# Designing a minibinder against a DUF3783 domain-containing protein

This site on the DUF3783 domain-containing protein of Filifactor alocis mixes greasy methionine and isoleucine side chains with charged arginines, glutamate and an accessible stretch of strand backbone. A binder has to cover the hydrophobic surface while finding partners for the polar groups it buries.

Target sequence: MKKILLNGIDGIREDEIISTLKYFNLDQYASKITSSDLNQKVGYCLGIDGYVKENHNFSQDVSKIEFVFLAGLDRESVMNIINYMREHDIKRPIFSMITPTNIDWILGNLIEDVYEEHLMMTQGGESGK

Starting binder, 63 residues in three helices: MKERFYALYGRIKEIMEENIKVDVEELKEMLKEFKELAEKLEPQSALVLEIIEDFEEWIESLQ

Computed backbone of the complex, before any changes:
């Protein structure tokens, strides 16, 4: 089961990201995150058996965070995508991969957490601005 | 464990970017610990995979 969830990716950026996925024959698995998805567990958003629609209270604005969630791809495949983008000077979104732990996270909380992680590793440990 | 992960990242990055002279075997042990912590912590960003590759390539270049 391969799924790719896109957040904050529109316009020219969508063209660049989708073209990258097409190069790897992965664009057919991509779909945009909806506002309702942000309040659901990752497993539900992926359509995984056993996950049901829930009622959660995520309300933060993550619409400007370029986030790509990857399920069903191994680390090598993910690194190939990342390295393709580096080689072609395509700005990389924040990539995240499914784990046995994060499948149960509320998607909005995952996006916020991964964004803070990204800031920690790219801006010397400062969170937020 | 998370604090150690970020401290180790910061230290290896500092050594690399500032060309601090450190024994290569010590760098290999630091990177080994960093990779072990990454596996246990399951960081959410795939950036960690990219960082590990960059550190491995850099340490290889010092030999």

All structures and binding outcomes here come from computation, and none has been measured. Each step applies its replacements to the running best and is compared with it. Replacements are always in the binder.

## Step 1: Pro43Phe/Leu49Asn

Loop residue Pro43 grazes target Glu117, and Leu49 in helix 3 rests on target Arg75 and Met79. Computed binding goes down, so the starting design stays. Phe43 leans against Glu117, but Asn49 hardly reaches the leucine's partners. Lost hydrophobic packing is a likely cause, though the replacements are not separated.

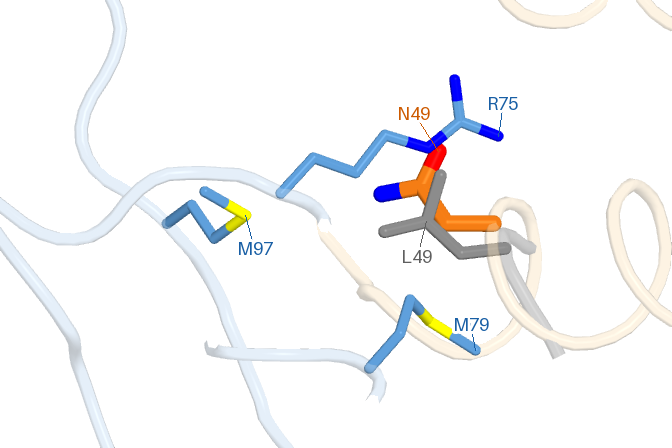
Leu49Asn near target Arg75, Met79 and Met97, with the old side chain in gray, the new one in orange and target residues in blue. Here and below, any dashes link polar atoms that lie close in one sampled model; a bond that most other predictions lack is treated as absent in the text.

## Step 2: Glu18Lys

Glu18 in helix 1 has no lasting contact with the target. Reversing its charge is predicted to be tolerated, with no gain, and the running best is unchanged. Lys18 also stays clear of the target.

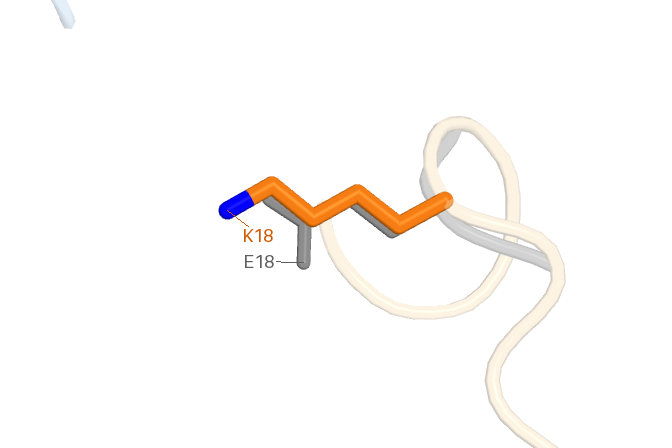
Glu18Lys, with no target residue near enough to be drawn.

## Step 3: Ser45His

Ser45, in the loop before helix 3, hydrogen-bonds to target Glu117 through its backbone. The modelled interaction gets much stronger, and this becomes the running best. His45 keeps that bond, nestles among target Ile94, Val114, Glu117, His118 and Met121, and hydrogen-bonds to His118. The imidazole probably fills space that serine leaves empty while satisfying a polar neighbour, outweighing the loss of binder Tyr9's hydrogen bond and Ile51's packing with Met121.

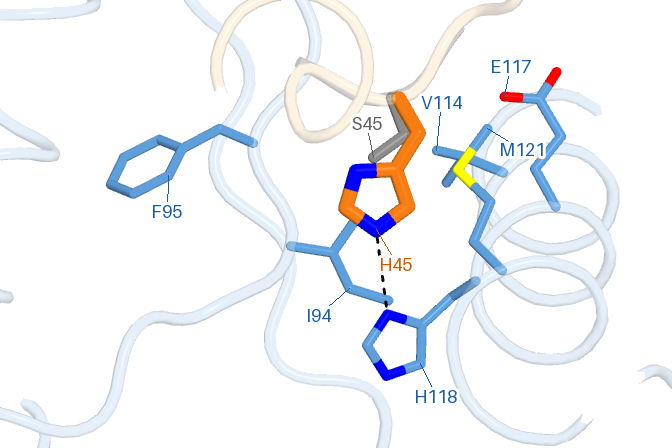
Ser45His among target Ile94, Val114, Glu117, His118 and Met121.

## Step 4: Glu29Ala/Glu53His

Glu29 in helix 2 makes no steady target contact, while Glu53 in helix 3 lies against target Met79. The variant is predicted to bind more tightly, and both replacements are carried forward. Ala29 stays off the interface, His53 still meets Met79, and binder Glu50 gains packing against target Ile82. A ring may suit the methionine better than a carboxylate does, but neither replacement can be credited alone.

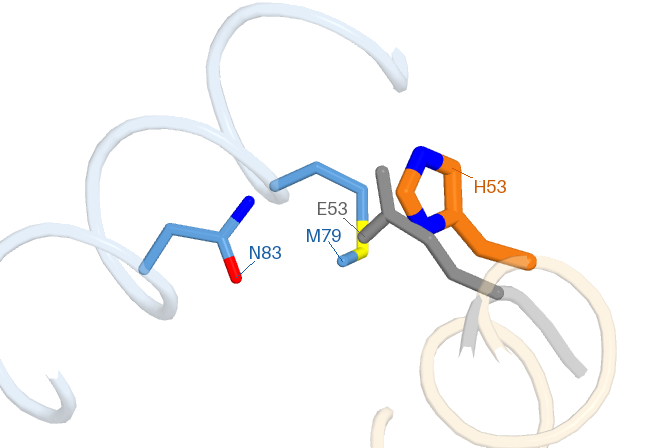
Glu53His beside target Met79 and Asn83.

## Step 5: His45Phe/Glu50Met

His45 sits between target Ile94, Val114 and His118. Glu50 in helix 3 forms salt bridges with target Arg86 and Arg92 and lies along Met79 and Ile82. Computed binding goes down sharply, and the pair is discarded. Phe45 keeps some packing but cannot hydrogen-bond to His118, and Met50 has no charge to offer the arginines. Either loss could contribute.

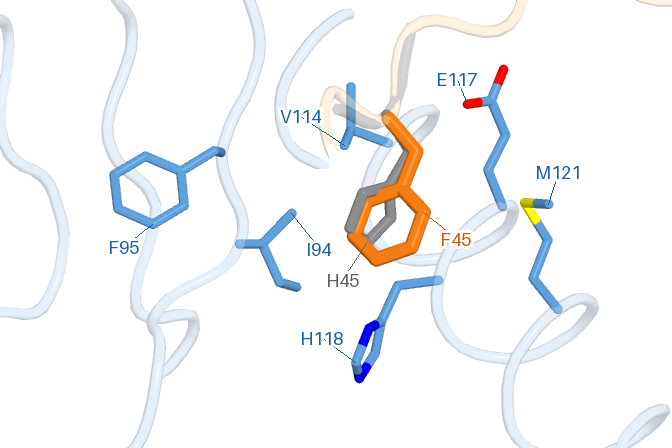
His45Phe among target Ile94, Val114, Glu117, His118 and Met121.

## Step 6: Gln44Ser/His45Gln

Loop residue Gln44 hydrogen-bonds to target Asn102, bonds through its backbone to Ser96 and Glu117, and nestles against Trp105, Leu110 and Val114. His45 fills the neighbouring space by target Ile94 and Met121. The modelled interaction gets weaker, so neither replacement is kept. Ser44 bonds to target Ser96 and Met97 but gives up Asn102 and the packing. Gln45 still bonds to target His118 but leaves Ile94 and Met121. The loop appears to fill the site less well.

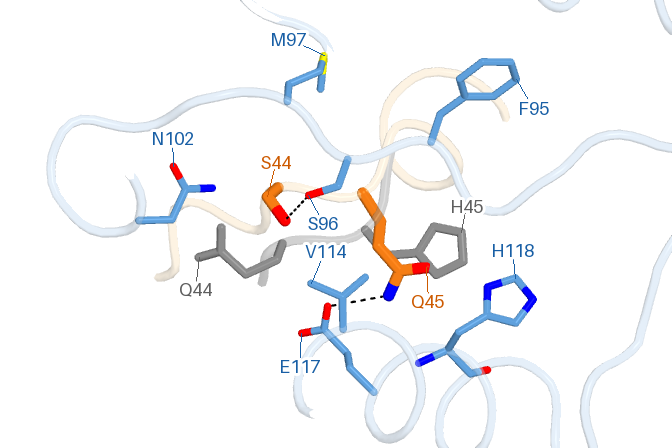
Gln44Ser/His45Gln near target Ser96, Met97, Asn102, Glu117 and His118.

## Step 7: Gln44Phe/Glu50Gln

Gln44 reaches target Asn102, and Glu50 pairs with target Arg86 and Arg92. Replacing them together is predicted to be very damaging, and the running best stands. Phe44 still lies against target Trp105, Leu110 and Val114 but cannot bond to Asn102. Gln50 retains glutamate's shape without its salt bridges. Packing alone seems a poor substitute for these polar interactions.

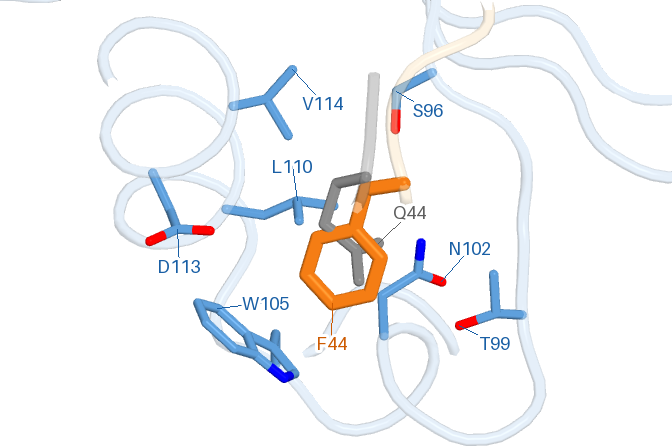
Gln44Phe near target Asn102, Trp105, Leu110 and Val114.

## Step 8: Gln44Tyr/Val48Tyr

Gln44 bonds to target Asn102, while Val48 in helix 3 rests on target Met121. The variant is predicted to bind far more weakly and is dropped. Tyr44 hydrogen-bonds to target Asp113 instead, Tyr48 only brushes the target, and binder His45 loses its backbone bond to Glu117. The bulky rings may unseat the loop.

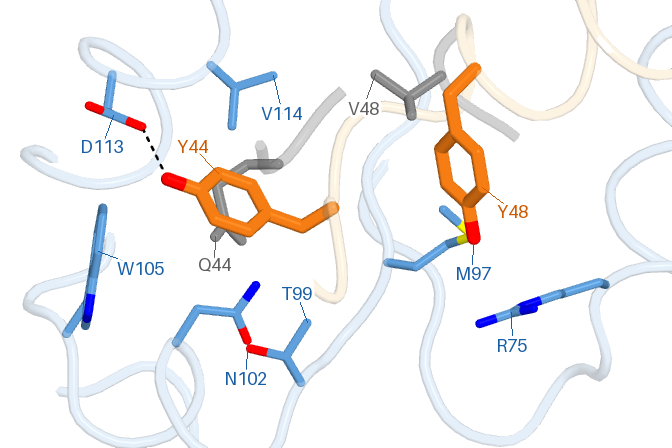
Gln44Tyr/Val48Tyr near target Arg75, Met97, Asn102, Asp113 and Val114.

## Step 9: Pro43Lys/Gln44Tyr

Pro43 is in slight contact with target Glu117, and Gln44 is tucked against target Trp105, Leu110 and Val114. Computed binding goes down by a wide margin, leaving the running best in place. Lys43 gains a salt bridge to Glu117, but Tyr44 moves over to target Arg75, Met97 and Thr99, and binder His45 loses target Ile94 and Met121. The new charge pair apparently cannot pay for a displaced loop.

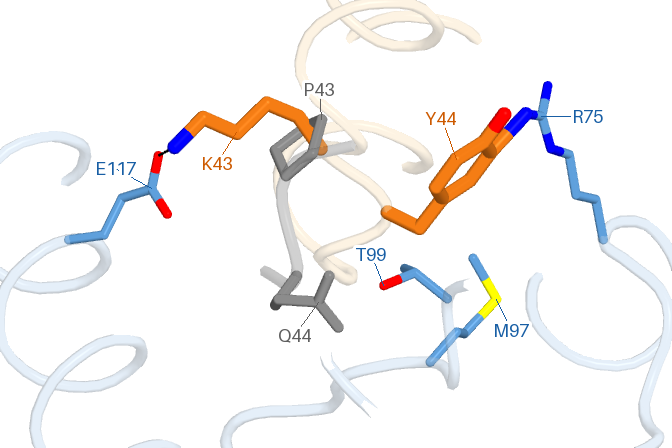
Pro43Lys/Gln44Tyr near target Arg75, Met97, Thr99 and Glu117, with the old binder laid onto the new pose.

## Step 10: Pro43Trp/Gln44Leu

Again the starting points are Pro43, skimming target Glu117, and Gln44, bonded to target Asn102. The modelled interaction gets much weaker, and the variant is set aside. Trp43 presses on Glu117, while Leu44 meets target Met97 and abandons Asn102, Trp105, Leu110 and Val114. Losing the amide is a plausible cause, as is losing proline's restraint on the loop.

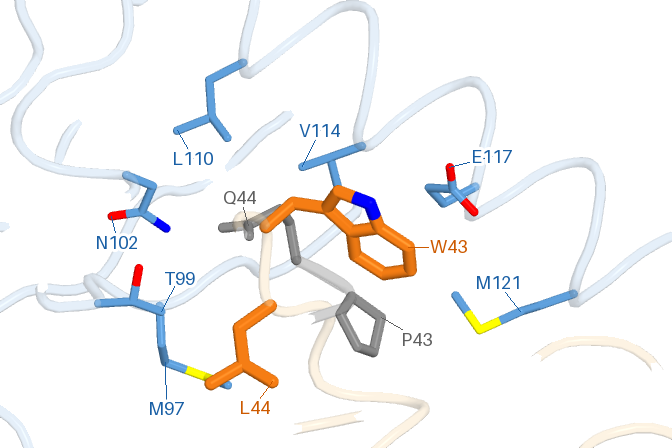
Pro43Trp/Gln44Leu near target Met97, Asn102, Leu110, Val114 and Glu117.

## Step 11: Gln44Ser

Here only Gln44 changes, with its hold on target Asn102, Trp105, Leu110 and Val114. The design is predicted to bind more weakly, so glutamine stays. Ser44 bonds to target Ser96 and Met97 as in step 6, and binder His45 loses its backbone bond to Glu117. This replacement is enough to cause a loss, probably because serine is too short to reach glutamine's partners.

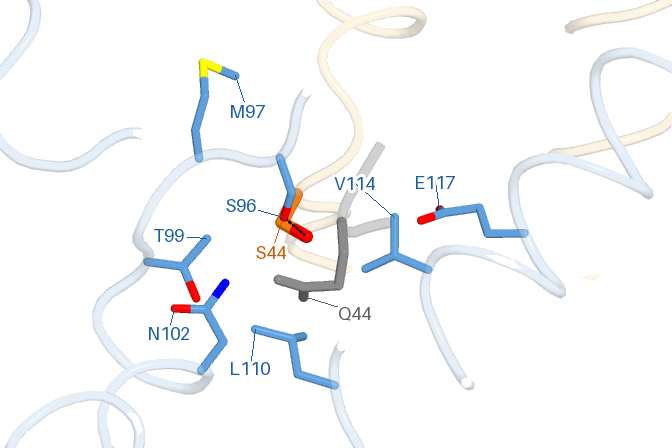
Gln44Ser near target Ser96, Met97, Asn102, Leu110 and Val114.

## Step 12: Ala46Lys/Glu50Leu

Ala46, at the start of helix 3, sits against target Phe95 and shares a backbone hydrogen bond with it. Glu50 pairs with target Arg86 and Arg92. Computed binding goes down steeply, and both replacements are rejected. No reliable bound arrangement emerges, so new contacts cannot be read. Lysine may be too large for this close approach, and leucine cannot form salt bridges.

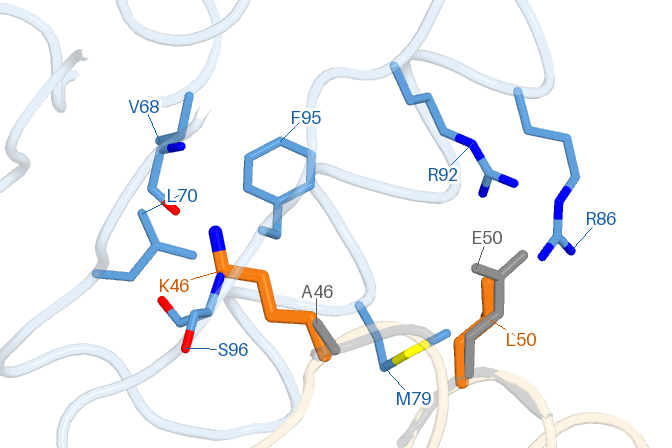
Ala46Lys/Glu50Leu near target Arg86, Arg92 and Phe95, with the variant laid onto the earlier design's pose.

## Step 13: Ala46Ser/Leu47Ala

Ala46 lies on target Phe95, and its helix neighbour Leu47 on target Met121. The pair is predicted to be strongly damaging and is not kept. Ser46 preserves alanine's contacts and adds a hydrogen bond to the Phe95 backbone, while Ala47 scarcely reaches Met121. Lost packing or the cost of burying a hydroxyl may contribute, but the contacts do not explain so large a drop.

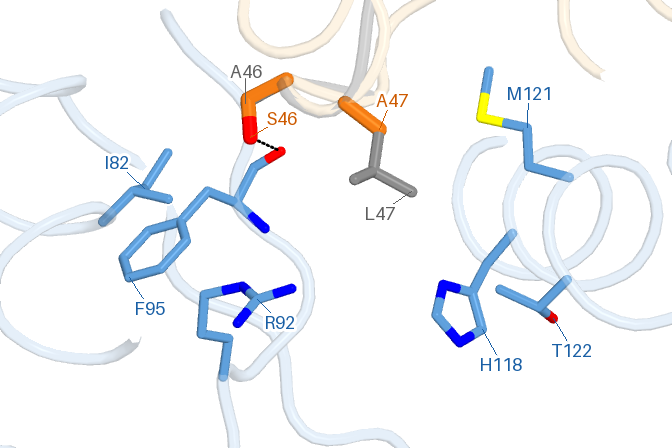
Ala46Ser/Leu47Ala near target Phe95, His118 and Met121.

## Step 14: Gly10His/Ile52Thr

Neither Gly10 in helix 1 nor Ile52 in helix 3 has a steady target contact. Computed binding goes up, making this the running best. His10 hydrogen-bonds to the backbone of target Met120 and lies against Met121 and Gly125, while Thr52 stays off the target. The added contacts make histidine the likelier contributor, although it is not tested alone.

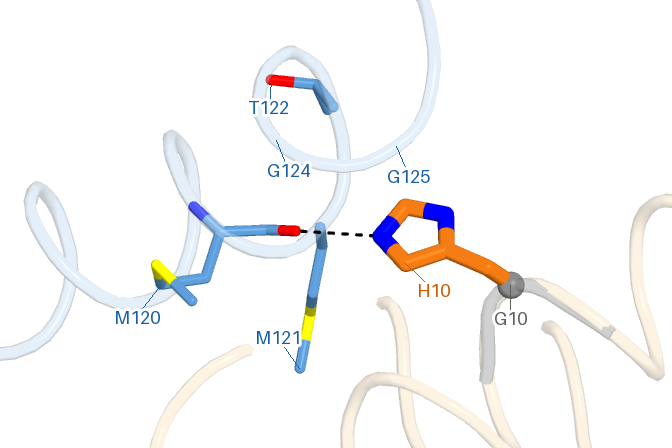
Gly10His beside target Met120, Met121 and Gly125.

## Step 15: Glu42Asp/Glu50Leu

Loop residue Glu42 hydrogen-bonds to target Thr101, and Glu50 bridges to target Arg86 and Arg92. The modelled interaction gets weaker, so both glutamates remain. Asp42 keeps the Thr101 bond, whereas Leu50 touches only target Met79, and binder Leu49 loses some packing. The missing salt bridges are the more probable cause.

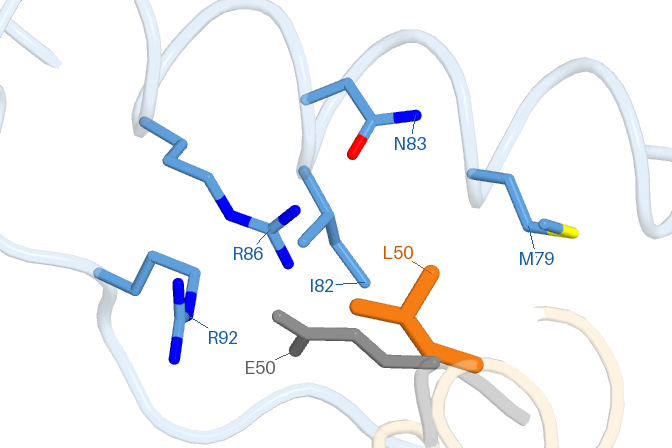
Glu50Leu near target Met79, Ile82, Arg86 and Arg92.

## Step 16: Glu50Phe

This step changes only Glu50, which pairs with target Arg86 and Arg92 and lies along Met79 and Ile82. It is predicted to be damaging and is not adopted. Phe50 covers target Val78, Met79 and Ile82, but the salt bridges vanish, and binder Phe5 and Leu47 slip off target Met121. Together with the other replacements here, this suggests that the position needs a negative charge.

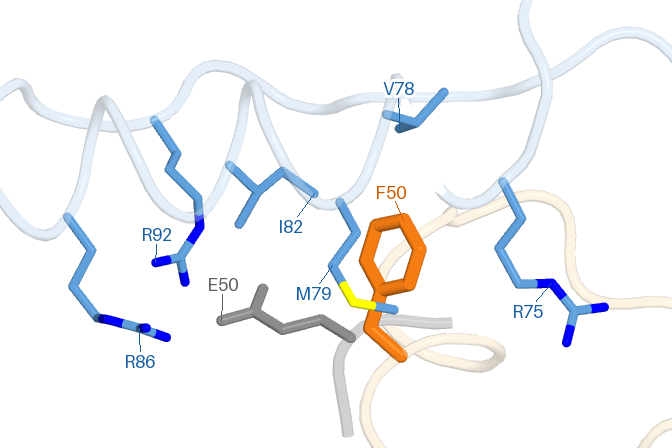
Glu50Phe near target Val78, Met79, Ile82, Arg86 and Arg92.

## Step 17: Tyr9Val/Leu49Gly

Tyr9 in helix 1 rests on target Met121, and Leu49 nestles among target Arg75, Val78, Met79 and Met97. The variant is predicted to bind more weakly and is left behind. Val9 still reaches Met121, but Gly49 has no lasting contact. As in step 1, a hydrophobic patch loses its cover, and glycine may also loosen the helix.

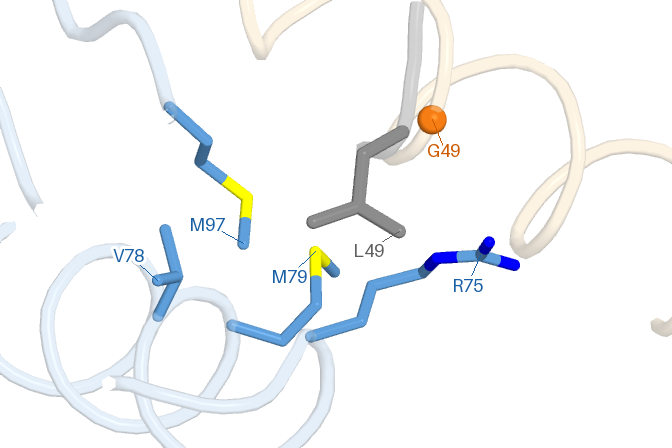
Leu49Gly near target Arg75, Val78, Met79 and Met97.

## Step 18: Glu18Asp

Glu18 still has no steady contact with the target. Computed binding holds about level, and the running best is retained. Asp18 finds no partner either, consistent with a position outside the interface.

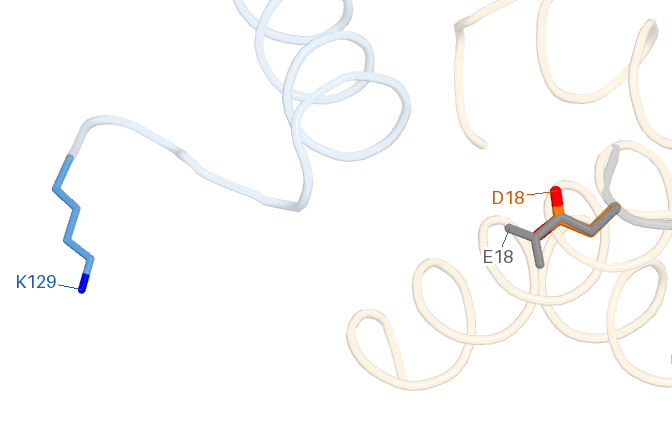
Glu18Asp, with target Lys129 drawn.

## The overall best design

The design from step 14 is the best overall, carrying Gly10His/Glu29Ala/Ser45His/Ile52Thr/Glu53His. It is predicted to bind far more tightly than the start, with a confidently modelled interface.

Final sequence: MKERFYALYHRIKEIMEENIKVDVEELKAMLKEFKELAEKLEPQHALVLEITHDFEEWIESLQ

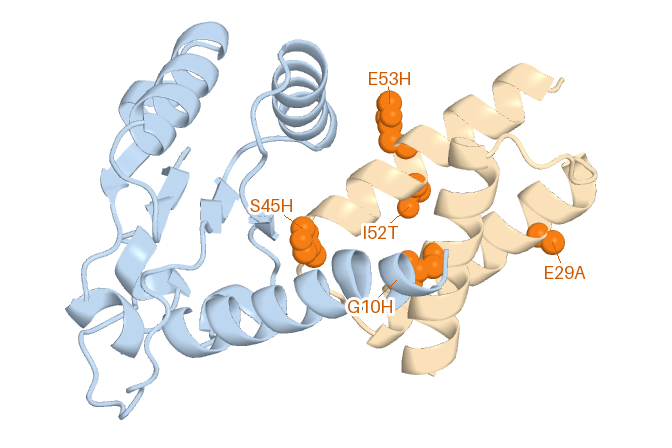
The final complex, with the target in pale blue, the binder in pale orange and side chains that differ from the start as orange spheres.

## What this target wants

The predictions favor side chains that combine packing with a well-placed polar group. The clearest cases are binder His45, between target Ile94, Val114 and His118, Gln44, reaching target Asn102, and Glu50, paired with target Arg86 and Arg92. Each is supported by a single replacement.

On evidence from paired replacements, the predictions also favor a small Ala46 against target Phe95, Leu47 on target Met121, and Leu49 over target Val78, Met79 and Met97. Histidines at binder positions 10 and 53 accompany predicted gains, while position 18 accepts either charge.

The changes to avoid, by these predictions, are shortening Gln44 or making it aromatic or hydrophobic, removing the charge at position 50, and trimming the interface leucines. A new hydrogen bond or salt bridge does not rescue the variants that give up these features.